# Tuning a minibinder against a monooxygenase, substitution by substitution

The target is a monooxygenase, and the sequence used here may represent just one domain of the enzyme.

Target sequence: MSSQGPLPTEDFTRVFRDHPGGVCVVTADAGSGPVAMTVTSVASVSVDPPLLVFSVSDASSSAPVLTSAATVVVHFLGEEGLPVAKLGATSGIDRFADRDAWTRLPGGEPLYHGARAWIRGRVTERLRAGTATLTVVEALQSGSTAQATGEDAPLVYHHRSWHRLSEGSLLSAPQAI

The binder is a 71-residue miniprotein with three helices.

Starting binder: REISDEEMEAEIRRHWEENGGRVPDDVNPDEMARLFVFQYFADASPEERERYFERYRAILAALLREVYAQR

Predicted starting complex, target first:
Amino acid sequence: MSSQGPLPTEDFTRVFRDHPGGVCVVTADAGSGPVAMTVTSVASVSVDPPLLVFSVSDASSSAPVLTSAATVVVHFLGEEGLPVAKLGATSGIDRFADRDAWTRLPGGEPLYHGARAWIRGRVTERLRAGTATLTVVEALQSGSTAQATGEDAPLVYHHRSWHRLSEGSLLSAPQAI
Amino acid sequence: REISDEEMEAEIRRHWEENGGRVPDDVNPDEMARLFVFQYFADASPEERERYFERYRAILAALLREVYAQR
């Protein structure tokens, strides 16, 4: 007979390790200094109003700032932004040490160079979800900091590895949805 | 329609308000002006982009000086 308890952590993690995710970096500064965190949980929620969502794990060193900041910047990364993705995923380092790699928006939010796109937004809702906080953001402003616009392949995280989408990943029968 | 200096100033002040009312110490007006022009005027002529760059940079720099002088 099957168990009625929740799925064991190992089984849950195994399923999500094989689930490909688009790579983003979220930045903020709530007045105590900049933070950055690499995430693969960003999803579009609504077009009108323009809402996105992502989760912030309690285990992240960025969580205290990300759970209190009024605004955030979500960076959507391609291959050019791989150094940023790795930086935001590495524990115990100063993600802002290279002052040539980032700047501040007028409101103070950190903005990394090399993003295919970015969205600055206001946090409108926060929901506790186990050991994480689900964060809803209303998009206010957008742009790009990538130098290789039009050629910067989208970055994907799958099975603990970094990938890019390319001509070779295109299926032969494209479908408009 | 062109963006007025007043509209640029209002947009900058709105950014501060939206992020808790704080004005950061280390904003670079030149870099912000480049981003502003790239974001809103990427398709404009070089002359038009230079004009907007100089206007935005000057407005942001003046606002920052005003705020810093009050600290």
């Amino acid at each position: 007979m099957s168990s009625q308890g929740p799925l064991p952590t190992e089984d849950f993690t195994r399923v999500f390790r094989d689930h490909p995710g688009g790579v983003c970096v979220v930045t903020a500064d709530a007045g105590s200094g900049p933070v950055a965190m690499t995430v693969t949980s960003v999803a579009s929620v609504s077009v009108d109003p323009p809402l996105l969502v992502f989760s912030v794990s309690d285990a992240s060193s960025s969580a205290p700032v990300l759970t209190s900041a009024a605004t955030v910047v979500v960076h959507f990364l391609g291959e050019e932004g791989l150094p940023v993705a790795k930086l935001g995923a590495t524990s115990g380092i100063d993600r802002f040490a290279d002052r040539d790699a980032w700047t501040r928006l007028p409101g103070g939010e950190p903005l990394y160079h090399g993003a295919r796109a970015w969205i600055r937004g206001r946090v409108t809702e926060r929901l506790r979800a186990g050991t994480a906080t689900l964060t809803v953001v209303e998009a206010l402003q957008s742009g790009s900091t990538a130098q290789a616009t039009g050629e910067d392949a989208p970055l994907v995280y799958h099975h603990r590895s970094w990938h890019r989408l390319s001509e070779g990943s295109l299926l032969s029968a494209p479908q408009a949805i | 329609r062109e963006i007025s200096d007043e509209e640029m100033e209002a947009e900058i002040r709105r950014h501060w308000e939206e992020n808790g009312g704080r004005v950061p110490d280390d904003v670079n007006p030149d870099e912000m002006a480049r981003l502003f022009v790239f974001q809103y005027f990427a398709d404009a002529s070089p002359e038009e982009r230079e004009r907007y760059f100089e206007r935005y940079r000057a407005i942001l720099a003046a606002l920052l000086r005003e705020v810093y002088a009050q600290r």

The site consists mostly of strands and loops. It centres on the target's stretch from T103 to G108, with the D29–G31 loop, T71, R120 and the L140–S144 segment nearby. Every structure and binding effect below is predicted by computer, not measured.

Each trial is compared with the parent sequence, meaning the best design so far.

## Trial 1: Q39E

Compared with the parent sequence, Q39E is predicted to reduce affinity. Q39, in the binder's second helix, lies against the target's W118 and G143 and hydrogen bonds to the backbone of S142. Glutamate has nearly the same shape, but it is charged and cannot donate a hydrogen bond, which may suit this spot poorly. The variant has no reliable modelled pose, so its contacts are unknown.

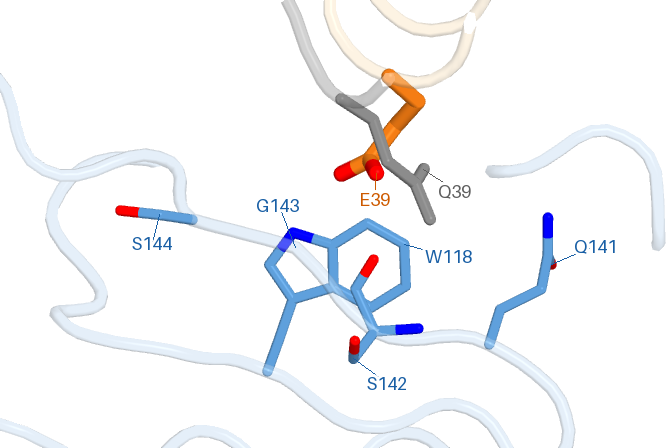
Q39E beside the target's W118, S142 and G143, with the old side chain in gray, the new one in orange and target residues in blue. Each close-up shows one of several predicted models, with close polar atoms joined by dashes; a bond that most other predictions lack is treated as absent in the text.

## Trial 2: R22M

R22M produces weaker predicted binding. From the loop after the binder's first helix, R22 hydrogen bonds to the backbone of the target's D29 and A30 and rests on A30 and G31. Methionine keeps much of the length but loses the polar tip that probably holds this target loop. The model cannot place the variant with confidence.

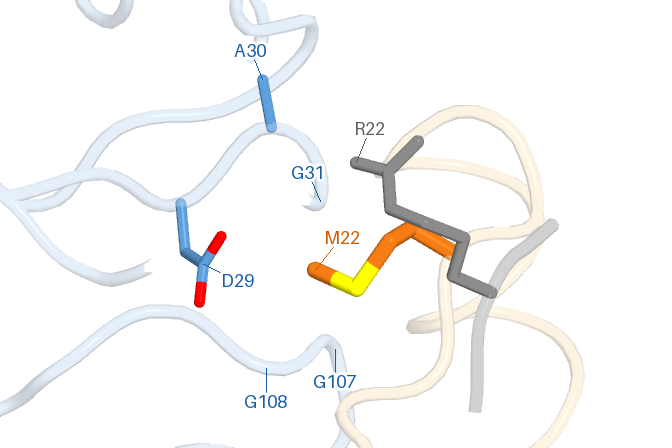
R22M near the target's D29, A30 and G31.

## Trial 3: F38Y

Swapped into the parent sequence, F38Y impairs modelled binding. F38, on the binder's second helix, leans on the target's S144. Tyrosine adds only a hydroxyl, yet no dependable pose emerges, and the old contact does not explain why.

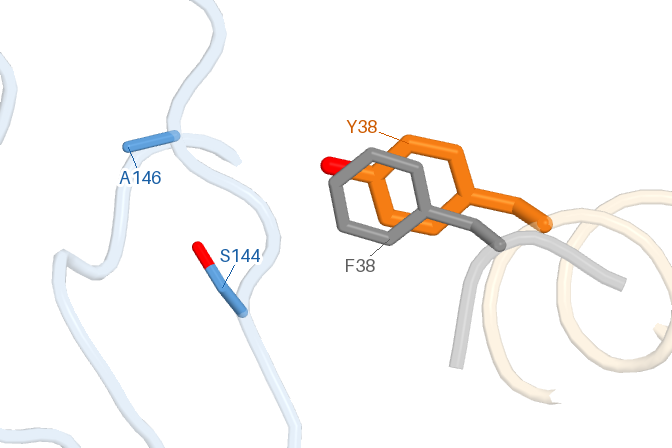
F38Y next to the target's S144 and A146.

## Trial 4: M32D

The sequence containing M32D is expected to bind far more loosely. M32 reaches from the binder's second helix to lie along the target's T103, R104, L105 and P106. Aspartate is probably too short to cover that stretch, and it brings a charge close to nonpolar side chains. Where this variant would sit is uncertain.

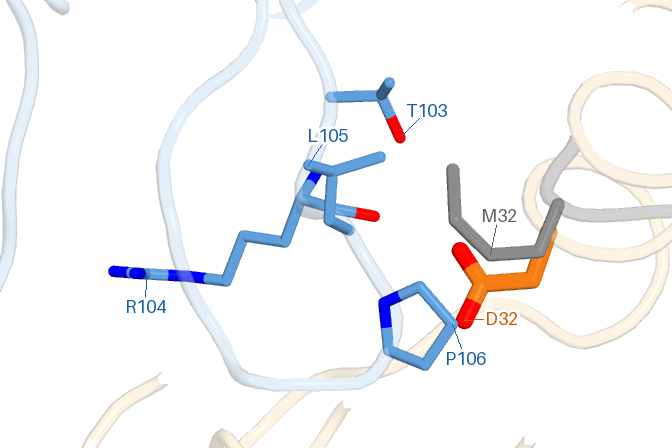
M32D laid onto the parent's pose, with the target's T103 through P106.

## Trial 5: P24Y

P24Y is predicted to enhance affinity greatly. In the binder's loop, P24 touches the target's G107 and G108. Tyrosine keeps those contacts, extends to D29 and R104, and hydrogen bonds to the backbone of D29 and G31. Glycines leave a backbone exposed, so the likely explanation is that a flat ring can lie over them while its hydroxyl reaches the neighbouring loop.

Elsewhere, the binder's D26 gains a salt bridge with the target's R99, while R22 loses its bond to D29 and L35 slips off L111. P24Y joins the parent sequence.

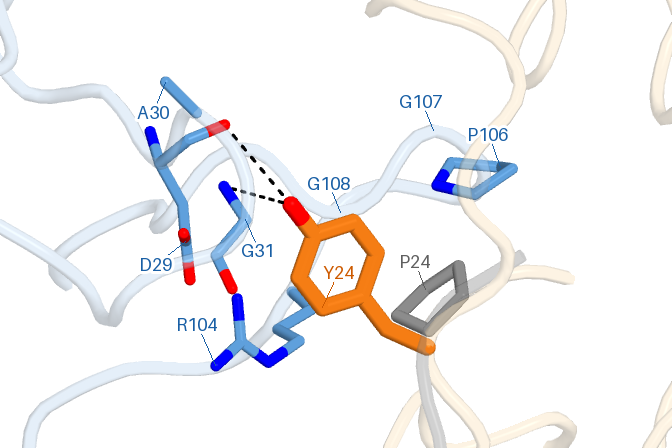
P24Y among the target's D29, G31, R104, G107 and G108.

## Trial 6: Q39H

Q39H gives much weaker computed binding. In the current parent, the binder's Q39 only grazes the target's Q141 and S142. The variant adopts a different pose, in which H39 hydrogen bonds to the backbone of P106 and sits against P106 and G107. These contacts belong to a rearranged complex, so they cannot be read as additions to the old interface. Why histidine shifts the pose is unclear.

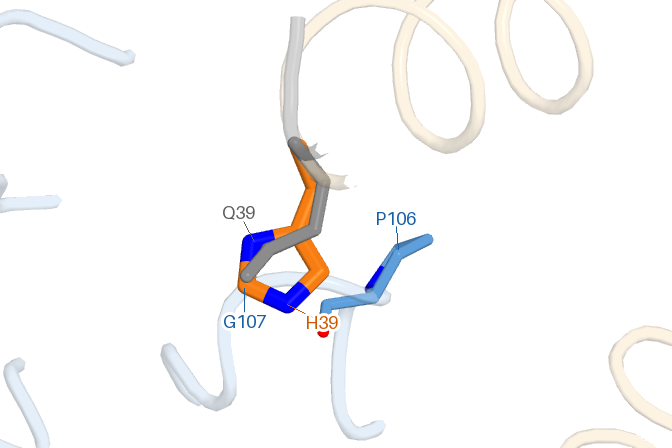
Q39H near the target's P106 and G107, with the old binder laid onto the new pose.

## Trial 7: D26E+E31Q+Y56H

Together, D26E+E31Q+Y56H severely impair predicted binding. In the parent, loop residue D26 forms salt bridges with the target's R99 and R104, E31 on the second helix hydrogen bonds to T103, and Y56 on the third helix just brushes P106. The substitutions lengthen one acid, neutralize another and shrink a ring. No trustworthy pose results, and the loss cannot be assigned to any one of them.

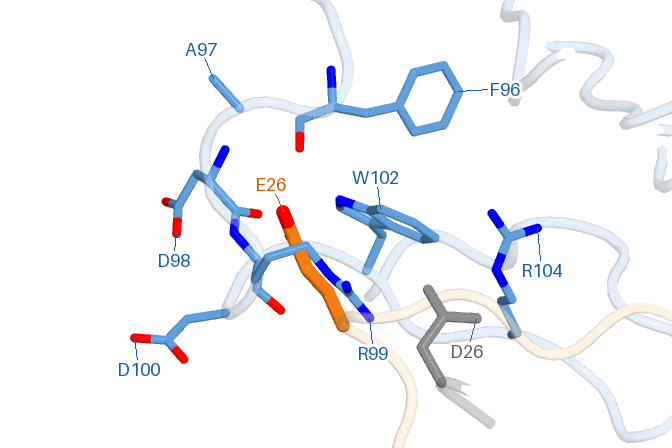
D26E laid onto the parent's pose, near the target's R99, W102 and R104.

## Trial 8: N19E

The sequence containing N19E binds far more loosely in the model. N19, at the end of the binder's first helix, hydrogen bonds to the target's T71 and to the backbone of D29 and G107, and it touches E109. Asparagine can both donate and accept hydrogen bonds. Glutamate only accepts, is longer, and would put a negative charge near D29 and E109. Any of these could matter, but the variant's pose is too uncertain to tell.

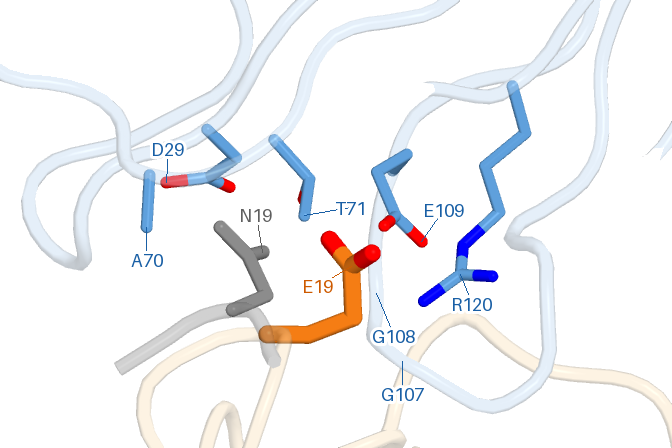
N19E laid onto the parent's pose, among the target's D29, T71, G107 and E109.

## Trial 9: M32I

M32I is predicted to reduce affinity sharply, and it yields no convincing pose. Isoleucine is hydrophobic like methionine, but shorter and branched near the backbone. Taken with M32D, this suggests that the binder needs reach and flexibility to follow the target from T103 to P106, and that hydrophobicity alone is not enough.

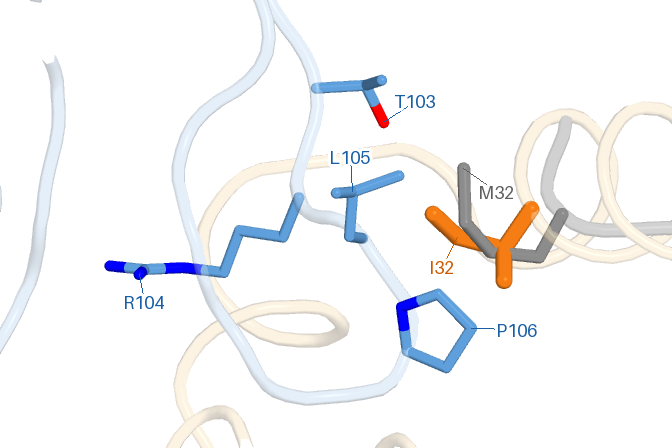
M32I laid onto the parent's pose, beside the target's T103, R104, L105 and P106.

## Trial 10: G20A+Y24N+D26A

What G20A+Y24N+D26A produces is much weaker predicted binding. All three lie in the binder's loop. G20 scarcely meets the target's A70, and alanine may restrict the backbone there. Y24N removes the ring that spans D29, R104, G107 and G108, while D26A removes the charge paired with R99 and R104. Each is a plausible cost, but they are tested together and the complex cannot be modelled reliably.

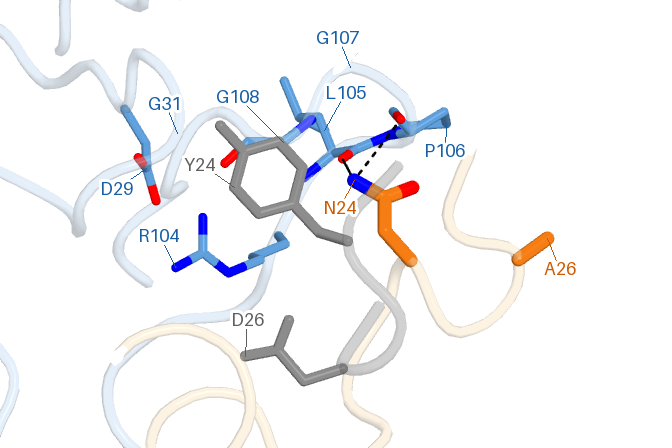
Y24N and D26A near the target's D29, G31, R104, G107 and G108.

## Trial 11: H15Q+W16M+E18D

Swapped into the parent sequence, H15Q+W16M+E18D boosts modelled binding. These positions sit on the binder's first helix. Q15 keeps histidine's contacts with the target's P106 and R120 and adds a hydrogen bond to Q141. M16 rests against P106, where tryptophan had bonded to the backbone. D18, though shorter than glutamate, retains the salt bridges with R120 and R122.

The binder's L35 also returns to the target's L111, while N19 loses its bond to T71. The bond to Q141 may help, but no variant separates the three substitutions. All are carried forward.

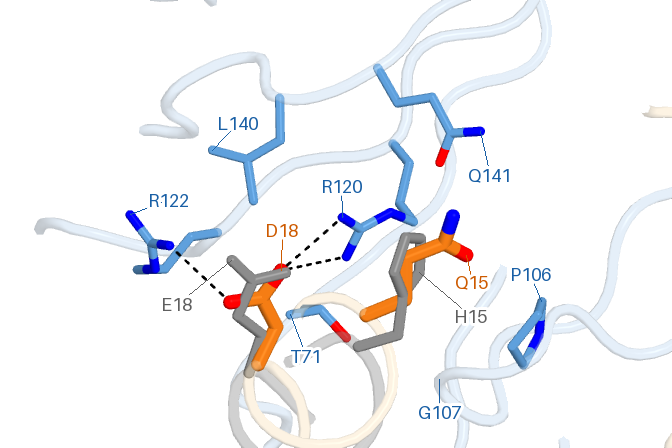
H15Q and E18D with the target's P106, R120, R122 and Q141.

## Trial 12: E31F

The sequence containing E31F is expected to bind much more loosely. The binder's E31 both touches and hydrogen bonds to the target's T103. Phenylalanine still touches T103 and reaches H113, but it cannot make the bond, and neighbouring M32 loses contact with T103. The extra nonpolar surface appears to be a poor trade for a polar partner to this threonine.

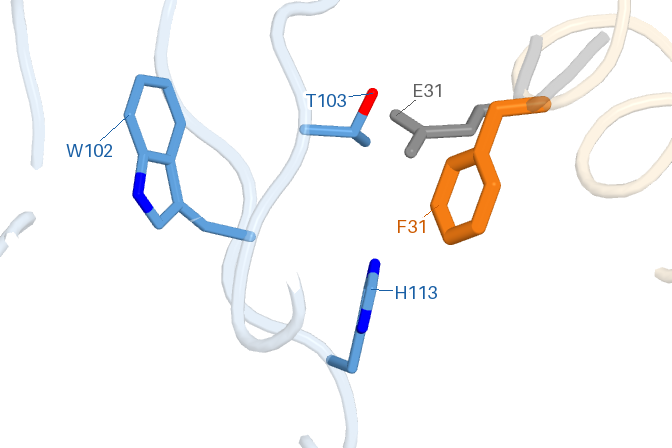
E31F beside the target's W102, T103 and H113.

## Trial 13: L35F

L35F is predicted to lower affinity by a wide margin. On the binder's second helix, L35 makes a hydrophobic contact with the target's L111. Phenylalanine instead meets the more polar T103, H113 and T145. The binder's V27 also comes away from P106, although N19 regains its bond to T71. The ring may simply be too large for the space leucine fills.

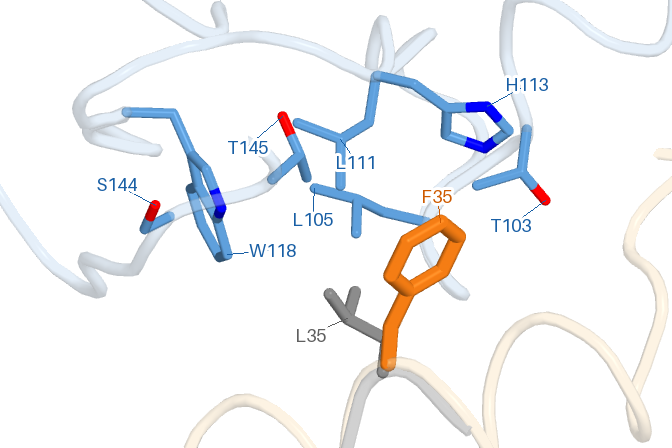
L35F among the target's T103, L111, H113 and T145.

## Trial 14: M32Q

M32Q produces tighter predicted binding. Glutamine keeps methionine's contact with the target's L105 and P106. Where methionine merely lay against T103 and R104, the amide hydrogen bonds to T103 and to the R104 backbone. This fits the aspartate and isoleucine results: the position seems to need a long, flexible side chain, and a neutral polar tip can then engage the target's strand.

Elsewhere, the binder's N19 recovers its bond to T71 and L60 meets P106, while R22 leaves G31. M32Q enters the parent sequence.

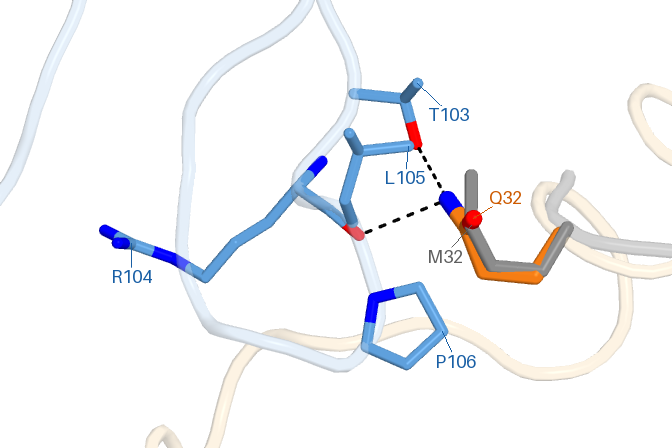
M32Q along the target's T103, R104, L105 and P106.

## Trial 15: Y24M+V27A+Q32Y

Introduced together, Y24M+V27A+Q32Y strongly impair computed binding. The binder's M24 covers much the same surface as tyrosine but loses the hydrogen bond to the target's D29 backbone. A27 makes no lasting contact, whereas valine touched R104 and P106. Y32 stays against L105 and P106 without glutamine's bonds to T103 and R104.

The binder's L60 also leaves P106, and added contacts from the first helix to R120 and T71 evidently do not compensate. The lost bonds and packing probably account for the drop, though each substitution's share is unknown.

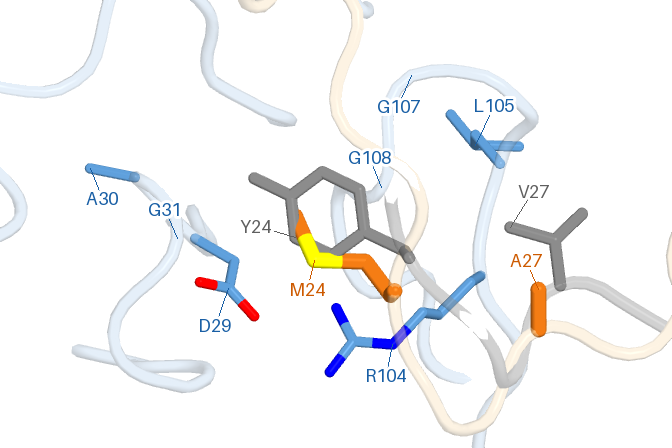
Y24M and V27A near the target's D29, G31, R104 and G108.

## Trial 16: D26L

The sequence containing D26L is predicted to bind far more loosely, with no well-defined pose. Leucine is close to aspartate in shape but cannot form salt bridges with the target's R99 and R104, so charge is the likely missing ingredient. The earlier combination containing D26E kept the charge and also fared badly. Length may therefore matter too, though its other substitutions could be responsible.

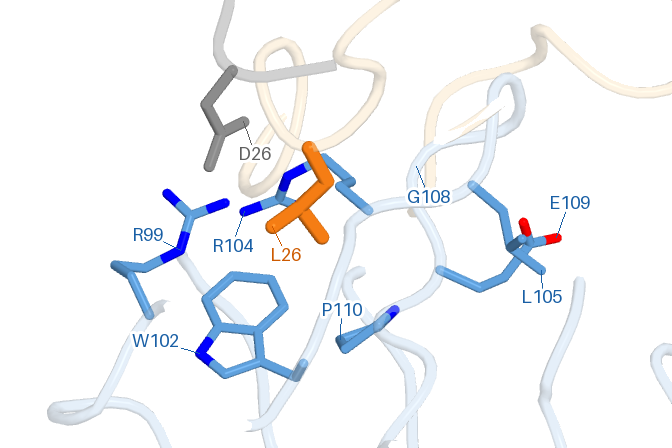
D26L laid onto the parent's pose, near the target's R99, W102 and R104.

## The resulting design

The best design comes from trial 14 and carries H15Q+W16M+E18D+P24Y+M32Q. It is predicted to bind far more tightly than the starting sequence, and its interface is modelled with confidence.

Final binder: REISDEEMEAEIRRQMEDNGGRVYDDVNPDEQARLFVFQYFADASPEERERYFERYRAILAALLREVYAQR

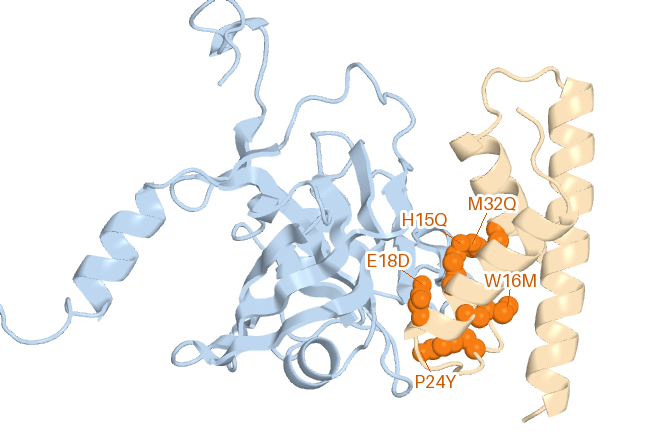
The whole final complex, with the target in pale blue, the binder in pale orange and side chains that differ from the start as orange spheres.

## What this target wants from a binder

The predictions favor side chains that lie along the target's T103–G108 stretch while also making hydrogen bonds. At binder position 24, that means tyrosine, which covers G108 and bonds to the D29 backbone. At position 32, it means a long, flexible residue, with glutamine ahead of methionine and both well ahead of aspartate or isoleucine. The target's P106 is a hub, contacted by the binder's I12, Q15, V27, Q32 and L60.

Around this core, the models favor keeping the binder's polar contacts: N19 with T71 and nearby backbone, R22 with the A30 backbone, and E31 with T103. Acids face the target's arginines, with D26 meeting R99 and R104, and D18 meeting R120 and R122. D18 and the Q141-bonding Q15 have support only as part of a group with M16. On the second helix, leucine suits position 35 against the target's L111, and F38 and Q39 outperform the replacements tried.

The predictions argue against putting an acid at binder positions 19, 32 or 39, replacing the polar groups at 22, 26 or 31 with hydrophobic ones, and introducing a ring at 35 or 39. Even a small change such as F38Y can cost predicted affinity, so chemical resemblance alone is a poor guide on this surface.